A binder for this site on the ligase-associated DNA damage response endonuclease PdeM, from Aestuariivirga, faced a mixed chemical problem. Aliphatic and aromatic side chains lay among arginines, an aspartate and loop backbone, so nonpolar surface had to be covered without leaving polar groups deprived of both water and a partner.

The target sequence was: MPKAHTIALGGLSLMPDLSGVLHVPELETLIISDLHLEQGTSLARRGIRVPPFDTAMTLTLLEGVVKRFKPQRLVFLGDSFHDGDGENRLEDELLVRLSTLTGAHDTFWICGNHDPLPPQKLPGHAADHIILGPLMLRHEPGRLGDGELEICGHLHPGCGVSHRGRRVYGKCFIADGRRLIMPAFGAYTGALPVHSKPYAGLFNHDETSVWMLGREQIYKFPFSRTG

The starting design, a helical minibinder of 92 residues, was: MTPRDEFLEALKEAVEIAKEKDEELVLKNIGPFDRLDEILEKYKENGSASALTKEELFFAYLFAINIAVNSDDVFDFFKDNHPDALMDFFKD

Predicted starting complex, target first:
């Protein structure tokens, strides 16, 4: 298999995975960002009929990743549902699958901007943030004081690089010595370019790397190689 | 014309709408749009959804949901012209 990547932050080894999750082996923790479950059924409320196939596909992917890593703890970094009514739209079978998965682990749900309320039906603990070793885990990037470190989501990072005369775009992890932003989970989700305005001021570019999710492996580049 | 053929014809128009009217959506999704363009070209060359793999069909379907959620112009197109296309996709 391709070389495993490790991102050092706060003395912990953070391992990005091709699926888009972040594994922290030292703490037996798997971090997942921006699931956006029930995105399709949100369209039904606006007049386009859609079955919950997107949710089912996302759960299948998530179940497989959790089975592979076998963590003790799951941390969802927010926007796990597309909107505040998403949990209520879950079909019974999907609710059982998700409840079984999350109930088998020490699960934390960090509140998101699209889904600001904690789950009402699902196992787990709701929080605005959690502390994992020296790291603050929160949904959106926050203001960092001296010595503060964070892992967050929300921005759905993606990057483009030139490779053999062609531009390649993909979802990515982006990190400097203080902040890591995770890509959104799922194969169909979009990605906001790391050079776009919402990223302004978040990273020290000279210290920043991206880990781009390829089809079969992760590729690491300095931020200067991205555009 | 099968339901999946009808969906792919609708998606082809939706992609053109996004490219004409929602440049931010396209710029935020260059990789997925590039892959979708390849899939739609393969469909166009063969005239049938049956030329696509299940993986290609599911990518097109899931990305169609994503762009309809994230673009009012694409949403309005589906709502006004193809409100059942995403549901009917599974009737093949």
């Amino acid at each position: 298999m391709p070389k495993a990547h490790t991102i050092a932050l706060g003395g912990l080894s953070l391992m990005p995975d091709l699926s888009g999750v972040l594994h922290v082996p030292e703490l037996e923790t798997l971090i997942i960002s921006d699931l956006h479950l029930e995105q399709g059924t949100s369209l039904a409320r606006r007049g386009i009929r859609v079955p919950p196939f997107d949710t089912a596909m996302t759960l299948t992917l998530l179940e497989g990743v959790v089975k592979r890593f076998k963590p003790q703890r799951l941390v969802f970094l927010g926007d796990s549902f597309h909107d505040g009514d998403g949990e209520n739209r879950l079909e019974d079978e999907l609710l059982v699958r998700l409840s079984t998965l999350t109930g088998a682990h020490d699960t934390f749900w960090i509140c998101g901007n699209h889904d600001p309320l904690p789950p009402q039906k699902l196992p787990g603990h709701a929080a605005d943030h959690i502390i994992l070793g020296p790291l603050m885990l929160r949904h959106e990037p926050g203001r960092l004081g001296d010595g503060e470190l964070e892992i967050c989501g929300h921005l759905h990072p993606g990057c483009g690089v030139s490779h053999r005369g062609r531009r390649v775009y993909g979802k990515c992890f982006i990190a400097d010595g203080r902040r890591l932003i995770m890509p959104a989970f799922g194969a169909y989700t979009g990605a906001l370019p790391v050079h776009s305005k919402p990223y302004a001021g978040l990273f020290n570019h000279d210290e920043t790397s991206v880990w781009m999710l390829g089809r079969e492996q992760i590729y690491k580049f300095p931020f200067s190689r991205t555009g | 014309m099968t339901p999946r053929d009808e969906f792919l014809e609708a998606l082809k128009e939706a992609v053109e709408i996004a490219k004409e009217k929602d440049e931010e959506l396209v710029l935020k999704n260059i990789g997925p749009f590039d892959r979708l363009d390849e899939i739609l070209e393969k469909y166009k060359e063969n005239g049938s959804a049956s030329a696509l793999t299940k993986e290609e069909l599911f990518f097109a379907y899931l990305f169609a949901i994503n762009i309809a959620v994230n673009s009012d112009d694409v949403f309005d197109f589906f709502k006004d012209n193809h409100p059942d296309a995403l549901m009917d996709f599974f009737k093949d």

All structures and effects on binding described here were inferred by computation, and none was observed experimentally. Each variant was made from the running best, initially the starting design, and compared with it. Substitutions were always in the binder, and target residues are identified as such.

The first variant combined I to S at position 30, in helix 2, with F to Y at position 90, in helix 5. I30 had rested against target Y169, and F90 against target P51 and F53. Predicted binding was much weaker. Y90 kept both partners, but S30 made no lasting contact and K28 lost its backbone hydrogen bond to target A191. P32 moved against target Y169, apparently without compensating.

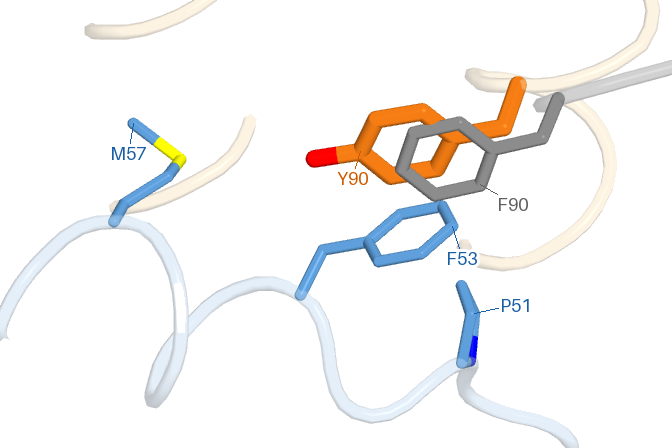
F to Y at position 90 beside target P51, F53 and M57, with the old side chain gray, the new one orange and target residues blue. Dashes in these pictures mark polar contacts in a single prediction; some don't hold up in repeat predictions, and the text doesn't count them.

Next came N to M at position 66, in helix 3, and K to D at position 79, in helix 4. N66 had hydrogen-bonded to target Q39, while K79 bonded to the backbone of target R46 and touched target I48. The pair was computed to be strongly unfavorable, and the binder could not be placed reliably. Neither new side chain could donate a hydrogen bond, a plausible cause.

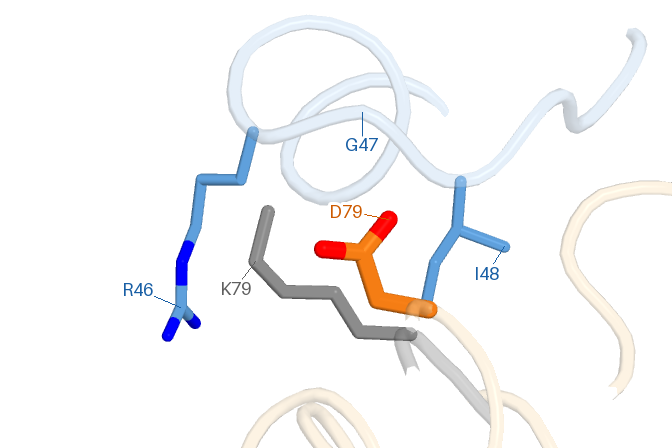
K to D at position 79, near target R46, G47 and I48.

The third variant carried K to Q at position 28, I to R at position 30, L to G at position 62 and M to Y at position 87. On the target, K28 had contacted A191 and L192; I30, Y169; L62, F53, D54 and Y188; and M87, R49 through P51. Predicted affinity decreased. R30 hydrogen-bonded to target Y169 but approached the like-charged target R167, while Q28 lost target A191 and Y87 lost target V50. G62 only grazed target Y188, suggesting a costly gap beneath helix 3.

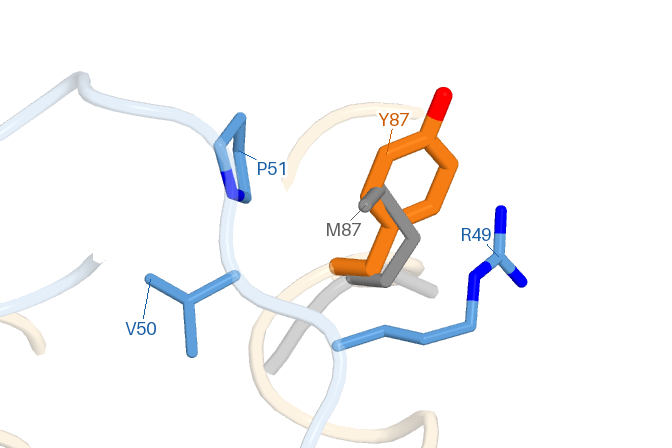
M to Y at position 87, beside target R49, V50 and P51.

K to R at position 28, I to T at position 30, R to F at position 35 and F to L at position 90 followed. K28 and I30 had held helix 2 against target A191, L192 and Y169, R35 lay near target R215, and F90 covered target P51 and F53. By the model, this variant was far less likely to bind. No dependable complex emerged, so any relief of charge repulsion at position 35 could not be assessed.

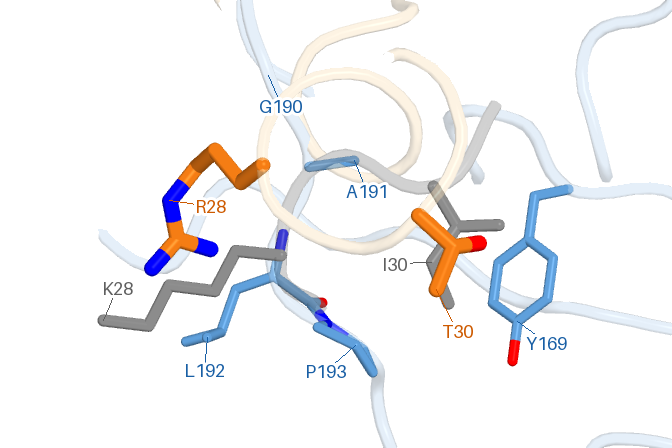
K to R at position 28 and I to T at position 30, overlaid on the earlier pose near target Y169, A191 and L192.

Another variant paired F to V at position 78 with L to Y at position 86, replacing residues that had touched target I48 and V50, respectively. It was expected to hurt greatly. The binding geometry was uncertain, although valine may have been too short to cover target I48.

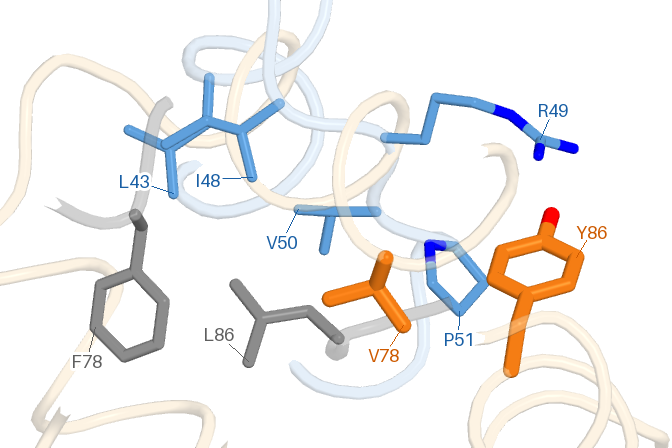
L to Y at position 86 and F to V at position 78, overlaid on the earlier pose near target I48 and V50.

The sixth variant introduced I to L at position 30, Y to F at position 61, F to Y at position 75 and K to Y at position 79. On the target, I30 had met Y169; Y61, F53; F75, L43, R46 and I48; and K79, R46 and I48. Predicted affinity decreased sharply. L30 kept its partner, while F61 shifted to target V50. Y75 bonded to the backbone of target R46 but left target L43, Y79 made only glancing contact, and P83 and D84 lost their bonds to target R49. Helix 4 and the following loop probably sat less well.

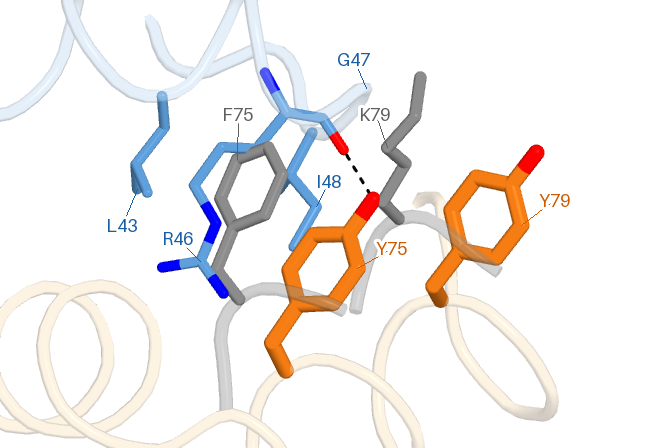
F to Y at position 75 and K to Y at position 79, with target L43, R46, G47 and I48.

I to N at position 65 was then combined with F to Q at position 75. I65 had lain against target Q39 and G40, and F75 against target L43, R46 and I48. Predicted binding was far weaker, with no trustworthy arrangement of the chains. Amides were presumably poor replacements for hydrophobic groups along this target helix.

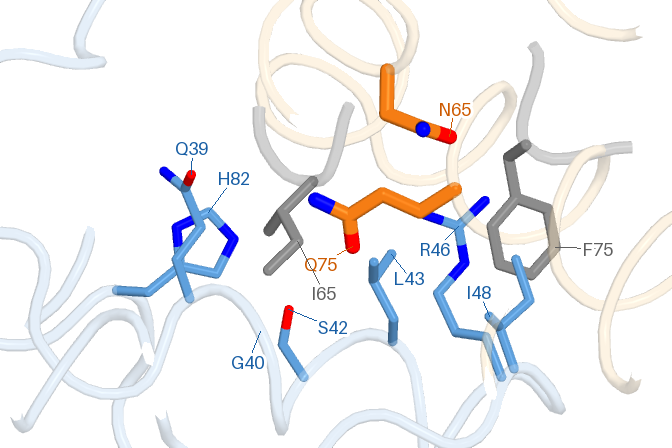
F to Q at position 75 and I to N at position 65, overlaid on the earlier pose near target Q39, G40, L43 and I48.

The eighth variant comprised F to E at position 59, Y to I at position 61, F to M at position 75 and L to N at position 86. F59 had brushed target A187, Y61 and L86 had met target F53 and V50, and F75 had covered target L43, R46 and I48. The set was computed to be highly unfavorable. Its placement was unresolved, but removing three rings and a leucine probably sacrificed too much nonpolar surface.

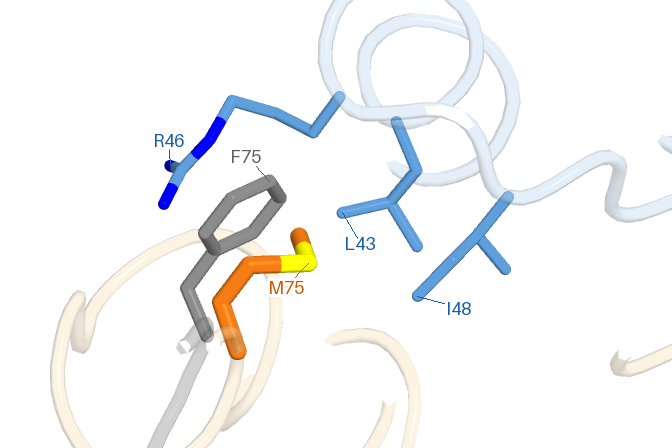
F to M at position 75, near target L43, R46 and I48.

D to T at position 84 and F to L at position 90 altered a loop residue salt-bridged to target R49 and the ring adjoining target P51 and F53. The variant was much less likely to bind, by the model, and had no reliable orientation. Loss of the charge, the ring or both could have been responsible.

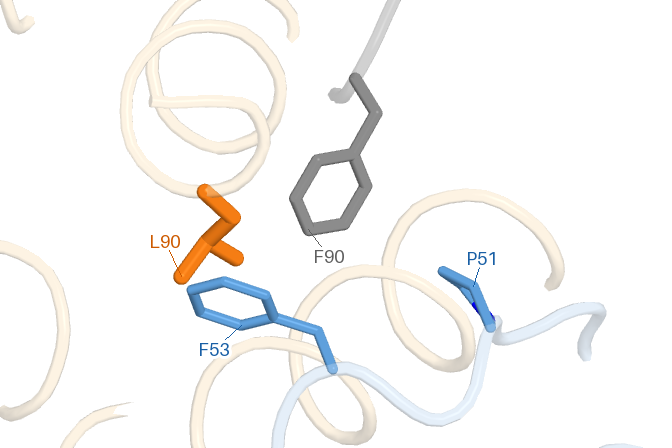
F to L at position 90, overlaid on the earlier pose beside target P51 and F53.

The tenth variant contained V to A at position 15, K to R at position 28, F to L at position 58 and L to G at position 62. V15 had no persistent partner, K28 met target A191 and L192, and F58 and L62 shared target F53, with L62 also reaching target D54 and Y188. Predicted binding was weaker. A15 stayed out of contact and R28 preserved the lysine's interactions, but L58 turned to target M57 and G62 scarcely reached target Y188. Reduced coverage of target F53 was a likely cost.

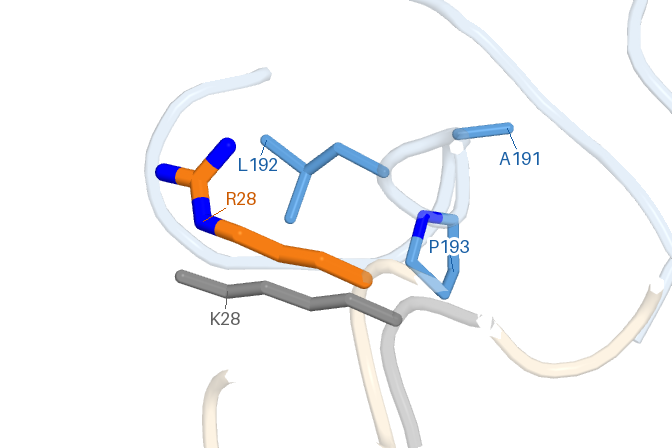
K to R at position 28, beside target A191, L192 and P193.

L to Y at position 62 and L to Y at position 86 enlarged two leucines, the first against target F53, D54 and Y188 and the second against target V50. Predicted affinity was essentially unchanged, and the starting design remained the running best. Y62 contacted target D54, M57 and Y188, and Y86 added target I48, gains perhaps offset by losses at K28, I65 and M87. This tolerance of Y86 pointed to V78 as the likelier liability in the fifth variant.

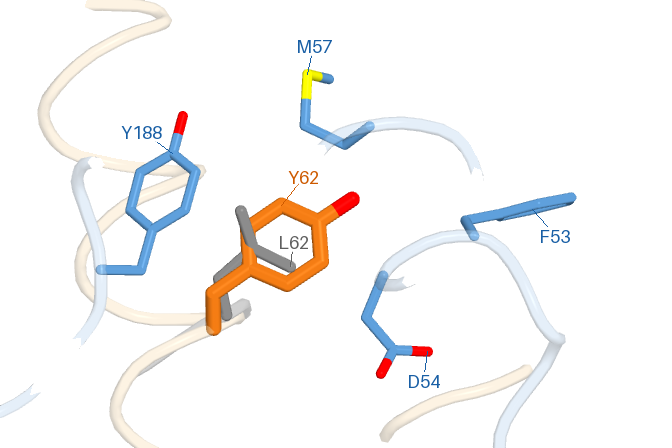
L to Y at position 62, among target F53, D54, M57 and Y188.

The twelfth variant joined I to R at position 30 with A to L at position 68, whose original residues had touched target Y169 and L43, respectively. Predicted affinity increased, and both substitutions entered the running best. Each kept its partner, although P83 lost its backbone bond to target R49. Leucine may have buried target L43 more fully, and arginine can lie along an aromatic ring, but their contributions were not separated.

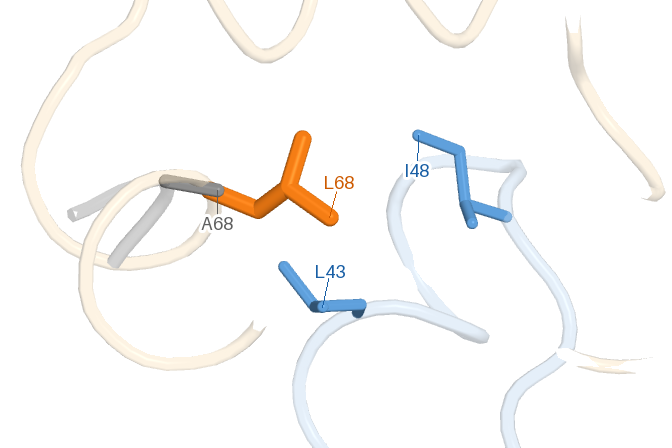
A to L at position 68, near target L43 and I48.

On this background came K to R at position 28, L to I at position 62, L to V at position 68 and F to I at position 90. On the target, K28 had touched L192; L62, F53, D54 and Y188; L68, L43; and F90, P51 and F53. The combination was expected to hurt substantially. R28 gained a backbone bond to target A191, and V68 and I90 kept their partners, but I62 lost target F53. The three β-branched side chains may have fitted less closely.

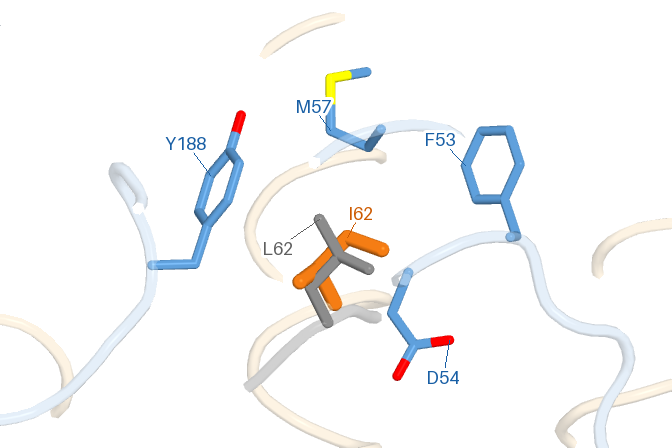
L to I at position 62, among target F53, D54, M57 and Y188.

F to W at position 75 and L to Q at position 86 replaced the ring against target L43, R46 and I48 and the leucine against target V50. Predicted binding was much weaker. W75 lost target L43, Q86 had no stable partner, and K79 released target R46 and I48, although L68 gained a backbone hydrogen bond to target R46. The larger ring may have displaced helix 4, while glutamine probably suited the target valine poorly.

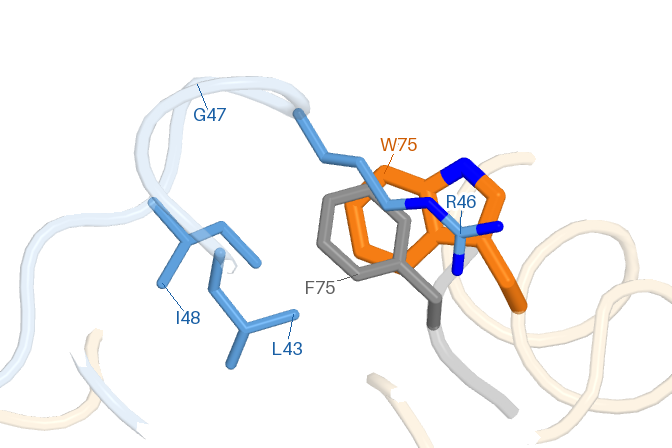
F to W at position 75, with target L43, R46, G47 and I48.

The fifteenth variant brought L to Y at position 27, K to Q at position 28, P to V at position 32 and M to T at position 87. L27 and P32 had lacked steady partners, K28 touched target L192, and M87 lay along target R49, V50 and P51. The set was computed to be favorable, and all four were carried forward. Y27 reached target P193, Q28 retained target L192, V32 grazed target T189, and T87 hydrogen-bonded to the backbone of target R49. The new contacts, or removal of a proline from helix 2, could have explained the gain.

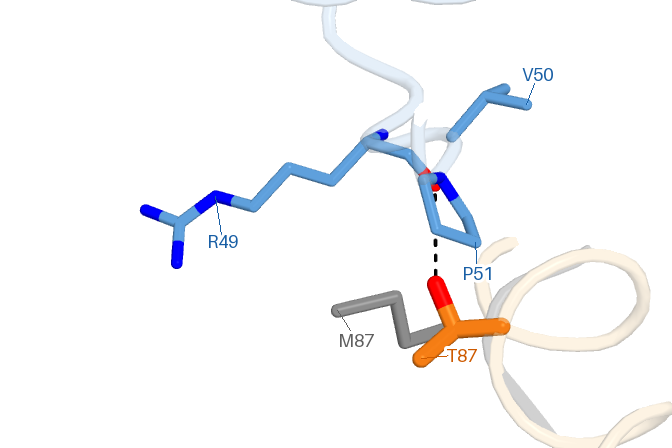
M to T at position 87, beside target R49, V50 and P51.

F to K at position 59, L to K at position 62, N to D at position 70 and L to A at position 86 were made together. F59 and L62 had shared target Y188, L62 also met target F53 and D54, N70 brushed target Q39, and L86 covered target V50. Predicted affinity decreased steeply. K62 formed a salt bridge with target D54 and a hydrogen bond to target Q39, but left target F53. K59 approached the positive target R215, D70 had no steady partner, and A86 only skimmed the surface. The new polar bonds apparently did not repay the repulsion and lost hydrophobic contact.

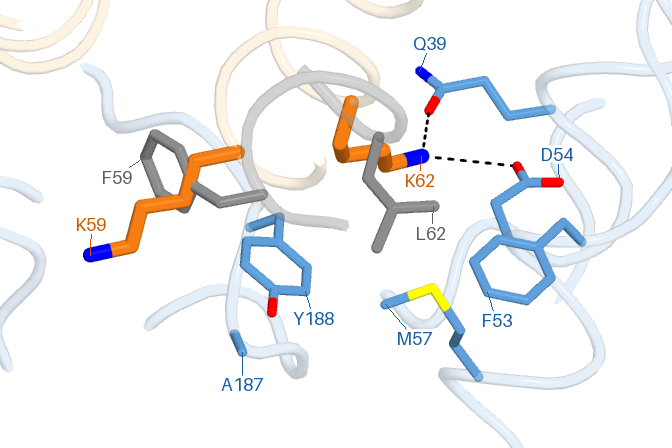
L to K at position 62 and F to K at position 59, near target Q39, F53, D54 and Y188.

F to H at position 58 and D to E at position 72 changed a ring adjoining target F53 and a carboxylate salt-bridged to target R46. This variant was more likely to bind, by the model, and became the running best. H58 stayed against target F53, whereas E72 lost the salt bridge and L62 lost target Y188. The contacts did not explain the improvement.

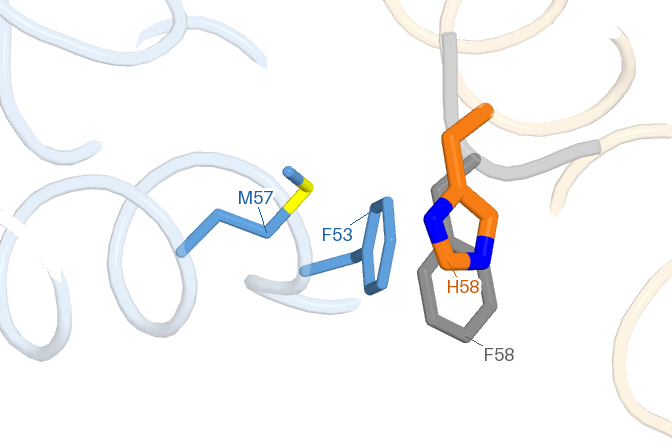
F to H at position 58, beside target F53 and M57.

That variant was the best overall, with far stronger predicted binding than the starting design and a confidently modelled interface. It retained Y27, Q28, R30, V32, H58, L68, E72 and T87 as its substitutions.

Its sequence was: MTPRDEFLEALKEAVEIAKEKDEELVYQNRGVFDRLDEILEKYKENGSASALTKEELHFAYLFAINILVNSEDVFDFFKDNHPDALTDFFKD

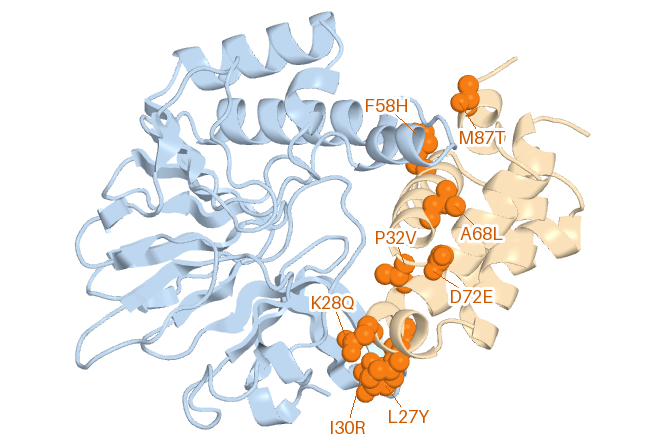
The final complex, with the target pale blue, the binder pale orange and side chains differing from the start as orange spheres.

The predictions favored a largely hydrophobic interface, with I65, L68, V69 and F75 along the target helix bearing Q39 and L43, and H58, Y61, L62 and F90 around target F53. Rings at positions 58 and 61, phenylalanine at 75 and 90, and sizeable uncharged residues at 62 and 86 appeared preferable, with tyrosine tolerated at the last two together. Hydrogen bonds complemented this surface: K79 and T87 engaged the backbone of target R46 and R49, and R30 engaged target Y169 and the backbone of target G227. The salt bridge to target R46 appeared dispensable.

The predictions disfavored variants with glycine, isoleucine or lysine at position 62, small or amide side chains at 86, or any tested replacement of F75, F78, K79 or F90. Because every substitution came with others, these preferences remained inferences, but together they favored preserving the nonpolar fit and adding polar bonds around it.